The target is the CheY chemotaxis protein, or a CheY-like receiver (REC) domain, from Bacteroidota.

Target sequence: MAKTGPILILEDDQDDREIYETIMASLGVKNEIRFFEGGDDLLRYLQVTREQPFIILSDINLPRMTGLELRRQIDADEFLRRKSIPFVFLSTVESKEVVEEVYELTVQGYFVKKNVMSEVERQVKQILDYWRDCKHPNA

Starting binder sequence: NPSRNGVSLKELLDIYRAAAAAALRGDYDAMDRYYAEFLYEAEGNTDPKILSVVEYFKELVEKYQ

Modelled complex:
């Protein structure tokens, strides 16, 4: 079922990936965690995977392909869009222009990532708990 | 002191994970020793990510006191 599928995280910073791993362990997350440094890497994975990912947690500022560009490409590709994977931004970016652009997309959330590890843990817990309770369209 | 000023976030989080494991098994003396090691390795570091991890570790210790 999708709720037990991997959690896909777009994060290019090794330190932030270590923080995510520590947070997920502290929350008792049993899902496999898969990290991607750029949106292009995630797109390649989605095109060939037979897994049913639970959720995508994406930064916006990524090398080569930003999280916004990634979201647009998912929306534009019917095969990827039909996977119906919840897509949530968790990013330090909060400029008005970016926020307005995000709200023009079909995203399942936009969280301004805190700069304090315990607060990021709280945000991640809220996101995961919400989607664990939701009815997934592709389950 | 490259060791104290050059410590990686990963190395500090490894110490945290060892302390968390000790706390889960009820070995609070080991947890406290890991915390002391952590503070020694993080001493003088002004990197906001490391300072955030210091606070995160402090919350673990406070939870199990």

All structures and effects on binding described here are computed predictions, not laboratory measurements.

## Mutant 1: positions 17 and 56

With R to L at position 17 and Y to V at position 56, the binder greatly underperforms the starting design, the first baseline, in silico. Binder R17 originally forms a salt bridge with target E18 and a hydrogen bond with T22, while binder Y56 hydrogen-bonds to target S26 and E121 and rests against M117, S118 and E121. Neither new side chain can make those polar bonds, and the mutant has no reliably predicted binding mode. Either substitution could be responsible.

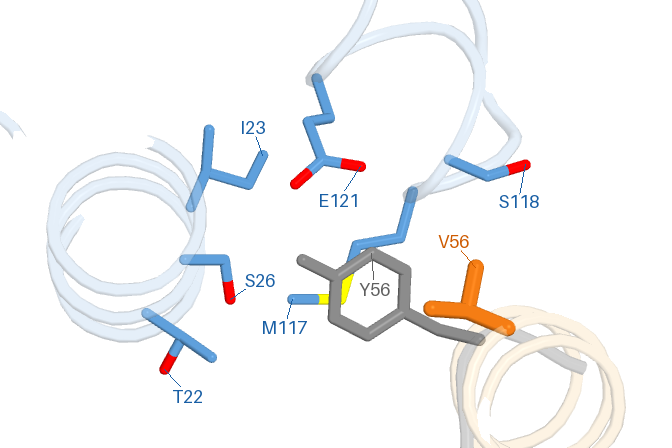
Y to V at position 56, overlaid on the earlier pose, with the old side chain gray, the new one orange and target T22, I23, S26, M117, S118 and E121 blue. The close-ups each come from a single predicted structure, whose polar contacts are dashed; the text counts only contacts that most of the models share.

## Mutant 2: position 53

V to A at position 53 is expected to help, and this mutant becomes the baseline. Both side chains only graze target M117. Elsewhere, binder Y16 gains a hydrogen bond to target S26, and binder D47 comes near the similarly charged target D15. The smaller alanine may let the helices settle differently, though its own contacts do not explain the gain.

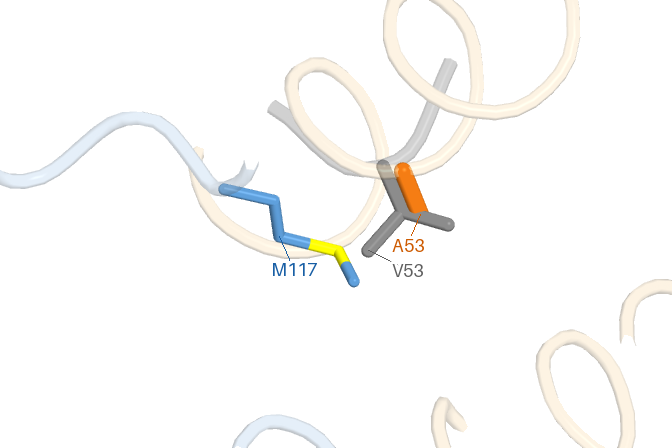
V to A at position 53, beside target M117.

## Mutant 3: position 52

S to I at position 52 underperforms in silico and is dropped. The serine hydrogen-bonds to the backbone of target M117, whereas isoleucine lies against target N115, V116 and M117 with no hydroxyl to offer. Binder L13 also loses touch with target M117, and binder Y16 loses its bond to target S26. The added bulk apparently does not make up for a small, well-placed polar group.

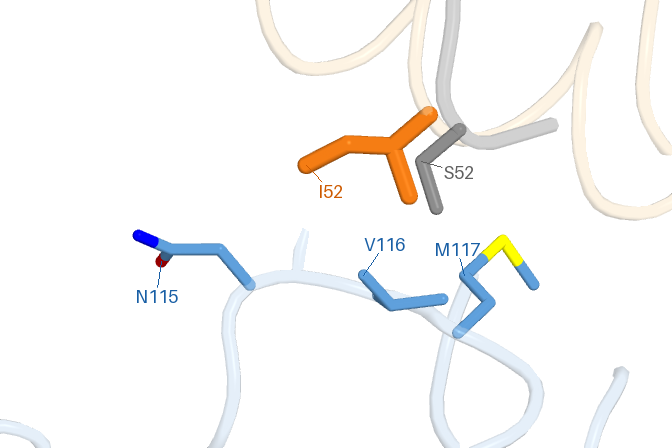
S to I at position 52, with target N115, V116 and M117.

## Mutant 4: position 16

Changing Y to F at position 16 is expected to hurt, so tyrosine stays. The ring still sits against target T22, but without its hydroxyl it cannot hydrogen-bond to target S26, a plausible cause of the decline. Binder D47 also moves away from target D15, which does not rescue the mutant.

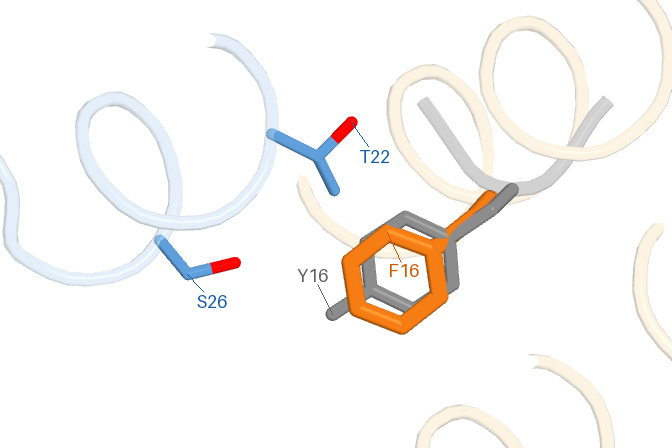
Y to F at position 16, with target T22 and S26.

## Mutant 5: positions 41 and 47

Together, E to L at position 41 and D to N at position 47 outperform the baseline in silico, and both are carried forward alongside A53. Position 41, in the binder's third helix, has no stable target contact before or after. In the following loop, neutral asparagine removes a negative charge that lay near target D15. Less repulsion from this acidic surface is a reasonable explanation, but neither substitution is tested alone.

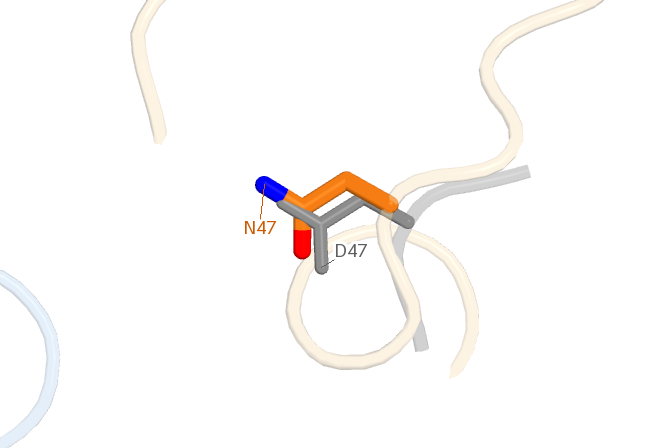
D to N at position 47, with no target residue near enough to draw.

## Mutant 6: positions 13 and 17

L to I at position 13 with R to Y at position 17 is expected to hurt severely, and neither is kept. Binder L13 nestles among target E18, I19, T22 and M117, while R17 in this baseline only brushes target T22. The mutant cannot be placed on the target with confidence. Isoleucine branches closer to the backbone and may fit the leucine's site poorly, although the bulky tyrosine could also interfere.

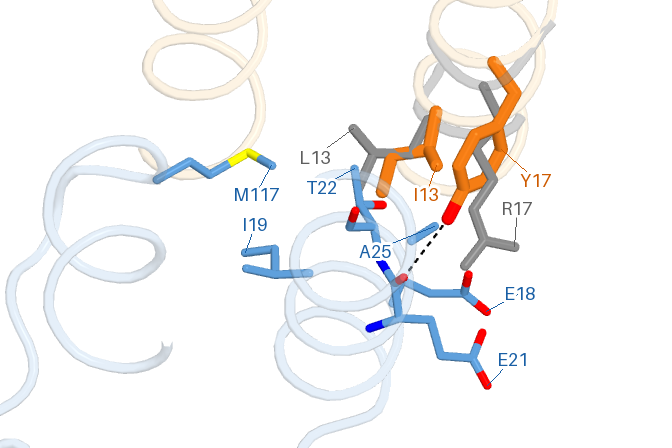
L to I at position 13 and R to Y at position 17, with target E18, I19, E21, T22, A25 and M117.

## Mutant 7: positions 53 and 59

The mutant with A to E at position 53 and E to V at position 59 underperforms by a wide margin in silico and is discarded. In the baseline, these fourth-helix residues lightly touch target M117 and S118, respectively. Afterwards, no convincing complex is predicted. Glutamate may be too large and charged to sit beside the methionine, and valine may weaken the helix, but their effects cannot be separated.

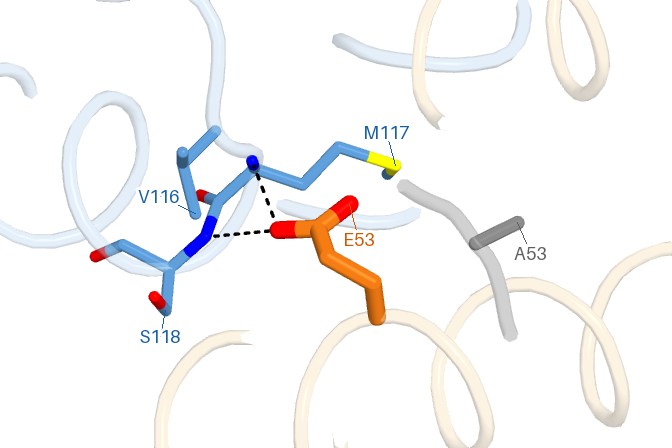
A to E at position 53, with target V116, M117 and S118.

## Mutant 8: positions 5 and 24

N to H at position 5 and L to K at position 24 leave the prediction about level, and the baseline stands. These sites, in the binder's first and second helices, have no lasting contact with the target in either form, which may be why even replacing a hydrophobic residue with a charged one is tolerated.

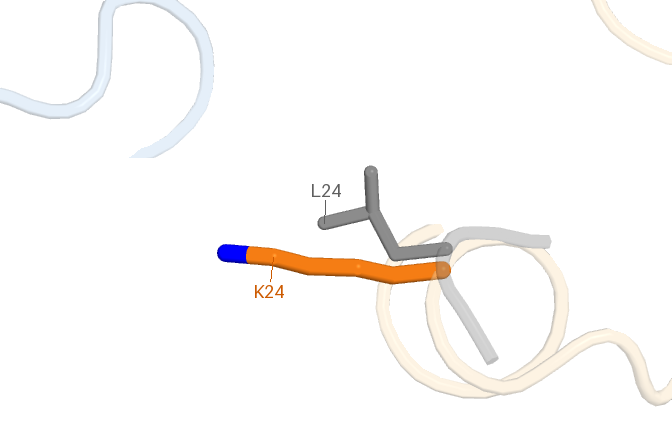
L to K at position 24, with no target residue in drawing range.

## Mutant 9: position 54

V to R at position 54 is expected to make little difference and is not adopted. Although it shares a helix with binder S52 and Y56, neither valine nor arginine engages the target steadily here. Successive residues in a helix point in different directions, so close neighbours can face very different constraints.

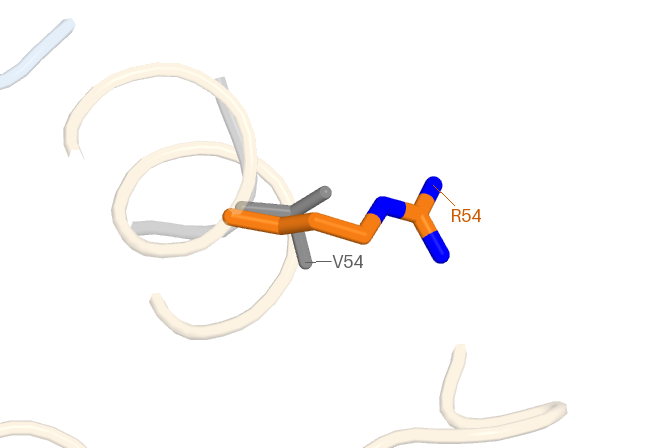
V to R at position 54, with no target residue close enough to show.

## Mutant 10: position 56

On its own, Y to L at position 56 greatly underperforms in silico, so tyrosine is retained. Leucine still lies against target M117 and S118, but gives up the hydrogen bonds to S26 and E121 and the packing against E121. New contacts from binder Y16 to target S26, and from binder R17 to target T22 and A25, do not compensate. The site appears to need tyrosine's reach and polar tip as well as its hydrophobic surface.

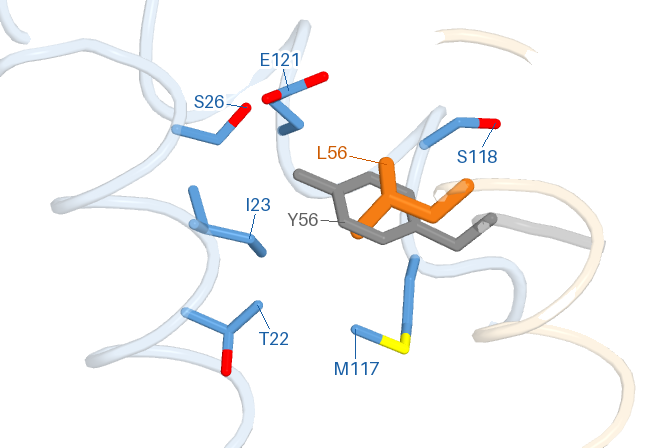
Y to L at position 56, with target T22, I23, S26, M117, S118 and E121.

## Mutant 11: positions 13 and 56

Combining L to Q at position 13 with Y to W at position 56 is expected to hurt badly, and the baseline is unchanged. No dependable binding mode emerges. Glutamine brings a polar amide to where leucine meets target I19 and M117. Tryptophan remains aromatic, but is larger and lacks the hydroxyl that reaches target S26 and E121. Either change could account for the result.

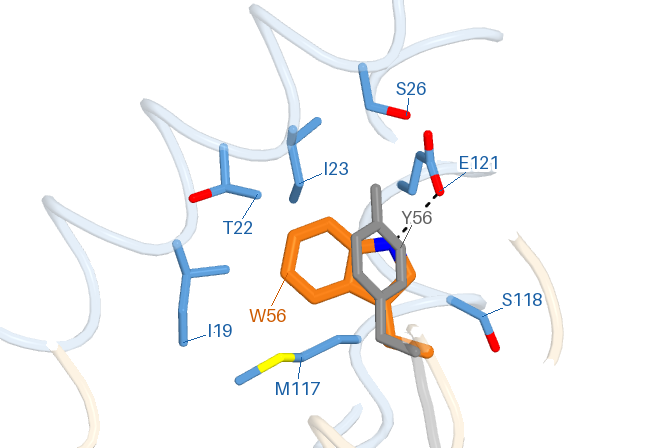
Y to W at position 56, with target I19, T22, I23, S26, M117, S118 and E121.

## Mutant 12: positions 9 and 10

L to R at position 9 plus K to N at position 10 underperforms heavily in silico and is set aside. On the baseline's second helix, L9 rests against target D15 and I19, and K10 against target E18. The mutant's placement is uncertain. Arginine might seem suited to acidic neighbours, but it probably covers I19 less well than leucine, and the shorter asparagine may not reach E18.

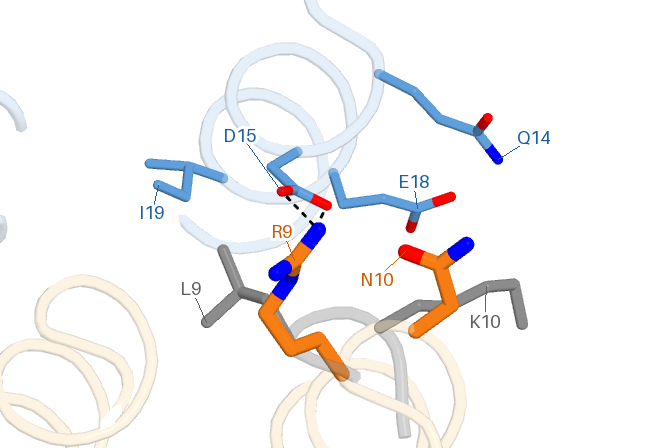
L to R at position 9 and K to N at position 10, with target Q14, D15, E18 and I19.

## Mutant 13: positions 9 and 59

L to A at position 9 and E to P at position 59 are together expected to hurt greatly, so neither is carried forward. The prediction yields no trustworthy complex. Alanine removes most of the side chain that meets target D15 and I19. Binder E59 only skims target S118, but proline there could distort the helix bearing Y56, so the loss cannot be assigned to position 9 alone.

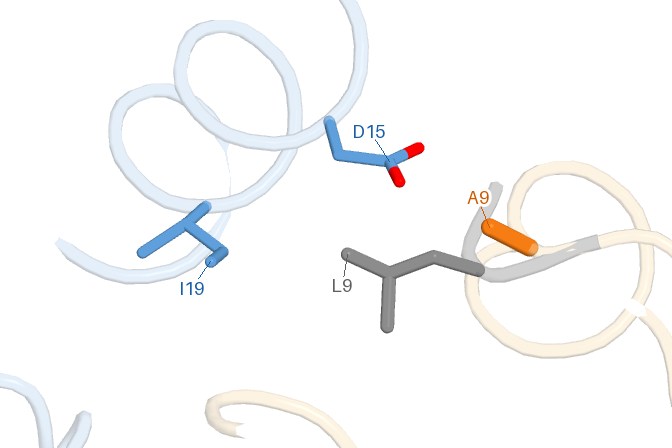
L to A at position 9, overlaid on the earlier pose, with target D15 and I19.

## Mutant 14: position 20

A to F at position 20 performs on a par with the baseline in silico and is not kept. Alanine makes no consistent target contact, whereas phenylalanine reaches from the second helix to target S26. A ring against a small polar residue at the rim may bury too little hydrophobic surface to matter.

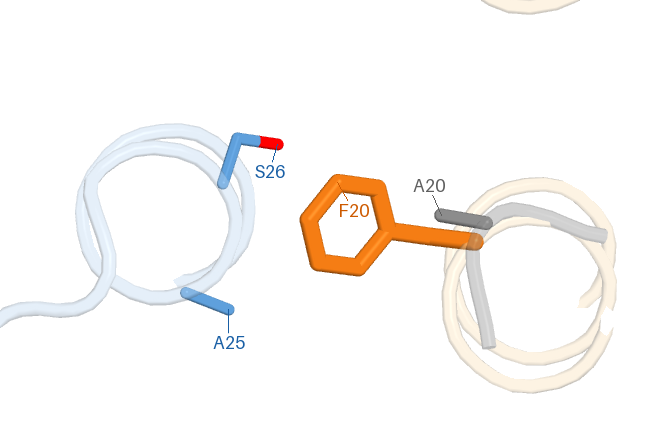
A to F at position 20, with target A25 and S26.

## Mutant 15: position 5

Taken alone, N to H at position 5 is expected to be roughly neutral, and asparagine stays. Neither side chain holds a contact with the target, in agreement with mutant 8.

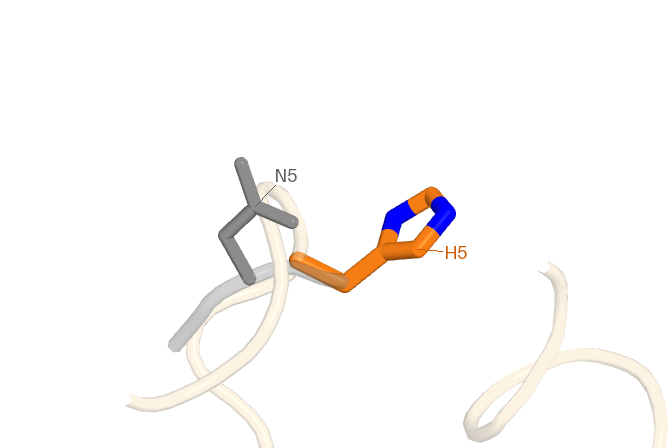
N to H at position 5, with no target residue near enough to appear.

## Mutant 16: positions 9 and 17

With L to E at position 9 and R to H at position 17, the mutant sharply underperforms in silico and is dropped. It has no well-defined position on the target. Glutamate would put a negative charge beside target D15 and weaken the hydrophobic contact with I19. That seems the likelier cause, since binder R17 hardly reaches target T22, but histidine may contribute.

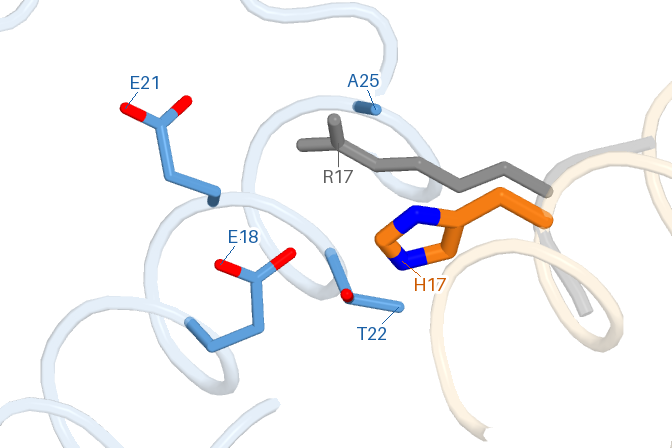
R to H at position 17, overlaid on the earlier pose, with target E18, E21, T22 and A25.

## Mutant 17: positions 9 and 49

Pairing L to K at position 9 with K to R at position 49 is expected to hurt severely, and the baseline holds. Binder K49 forms salt bridges with target D13 and D16 and, like binder L9, lies against target I19. No reliable complex is predicted for the mutant. Arginine preserves the charge at 49 but alters its geometry, while lysine at 9 introduces a charge at a hydrophobic contact. Either may disturb the fit around I19.

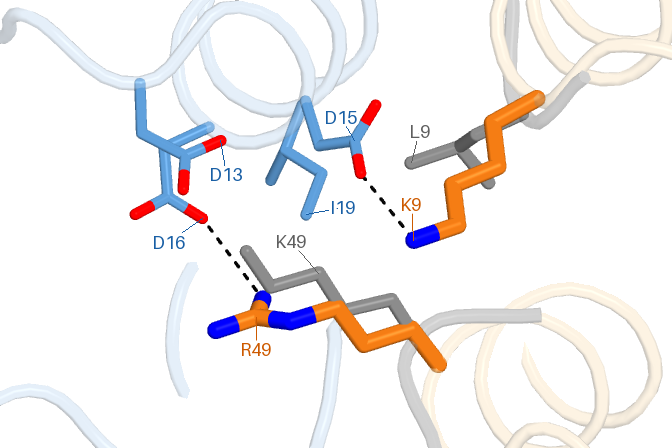
K to R at position 49 and L to K at position 9, with target D13, D15, D16 and I19.

## Mutant 18: position 16

Y to H at position 16 underperforms in silico and is not adopted. Both rings rest against target T22, and the hydrogen bond from binder Y16 to target S26 is already absent in this baseline. The contacts therefore do not explain the decline, and that bond may not fully explain mutant 4 either.

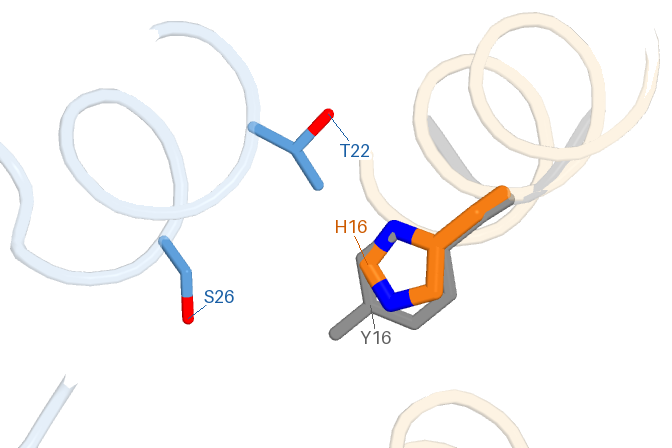
Y to H at position 16, with target T22 and S26.

## Mutant 19: positions 17 and 21

R to Q at position 17 with A to E at position 21 roughly matches the baseline in silico and does not replace it. Arginine grazes target T22, glutamine grazes T22 and A25, and binder position 21 has no persistent contact either way. Arginine thus seems dispensable at 17 in this baseline.

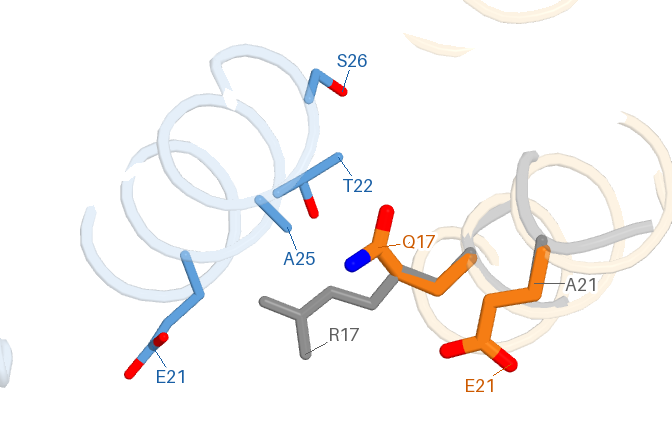
R to Q at position 17 and A to E at position 21, with target E21, T22, A25 and S26.

## Final design

The best design overall is mutant 5, which outperforms the start in silico. It carries E to L at position 41, D to N at position 47 and V to A at position 53, and its interface is predicted with confidence.

Final binder sequence: NPSRNGVSLKELLDIYRAAAAAALRGDYDAMDRYYAEFLYLAEGNTNPKILSAVEYFKELVEKYQ

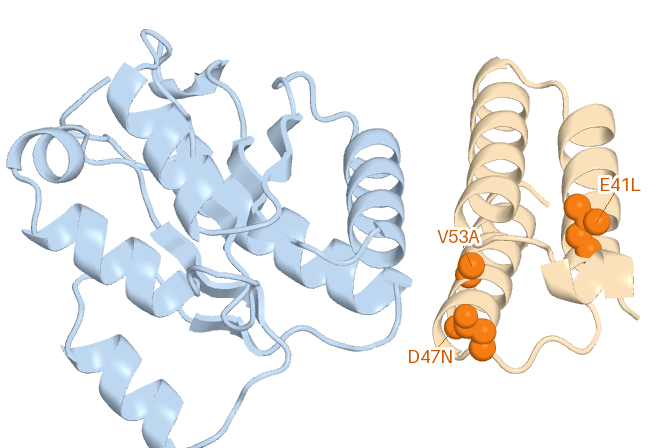
The whole final complex, with the target pale blue, the binder pale orange and side chains that differ from the start as orange spheres.

## What this target wants from a binder

On the binder's second helix, the predictions favor leucines at 9 and 13, which between them cover target I19, M117 and their neighbours. Every mutant replacing either fares far worse, though each also carries another substitution. Binder K10 lies against target E18, and tyrosine at 16 is preferred to phenylalanine or histidine against target T22.

On the fourth helix, the predictions favor tyrosine at 56, bonding to target S26 and E121, serine at 52, bonding to the backbone of target M117, and a small alanine at 53. Binder K49 supplies a positive charge for target D13 and D16. Neutral residues at 41 and 47 are favored as a pair, possibly because the target surface is acidic. Binder D14 still lies near target E18, a like-charge pairing that remains untested.

The predictions argue against charged or shortened side chains in place of the interface leucines, hydrophobic bulk at 52 and loss of either interface tyrosine. Less certainly, they also disfavor glutamate at 53 and poor helix formers at 59. The substitutions tried at binder positions 5, 20, 21, 24 and 54 are tolerated but bring no expected gain.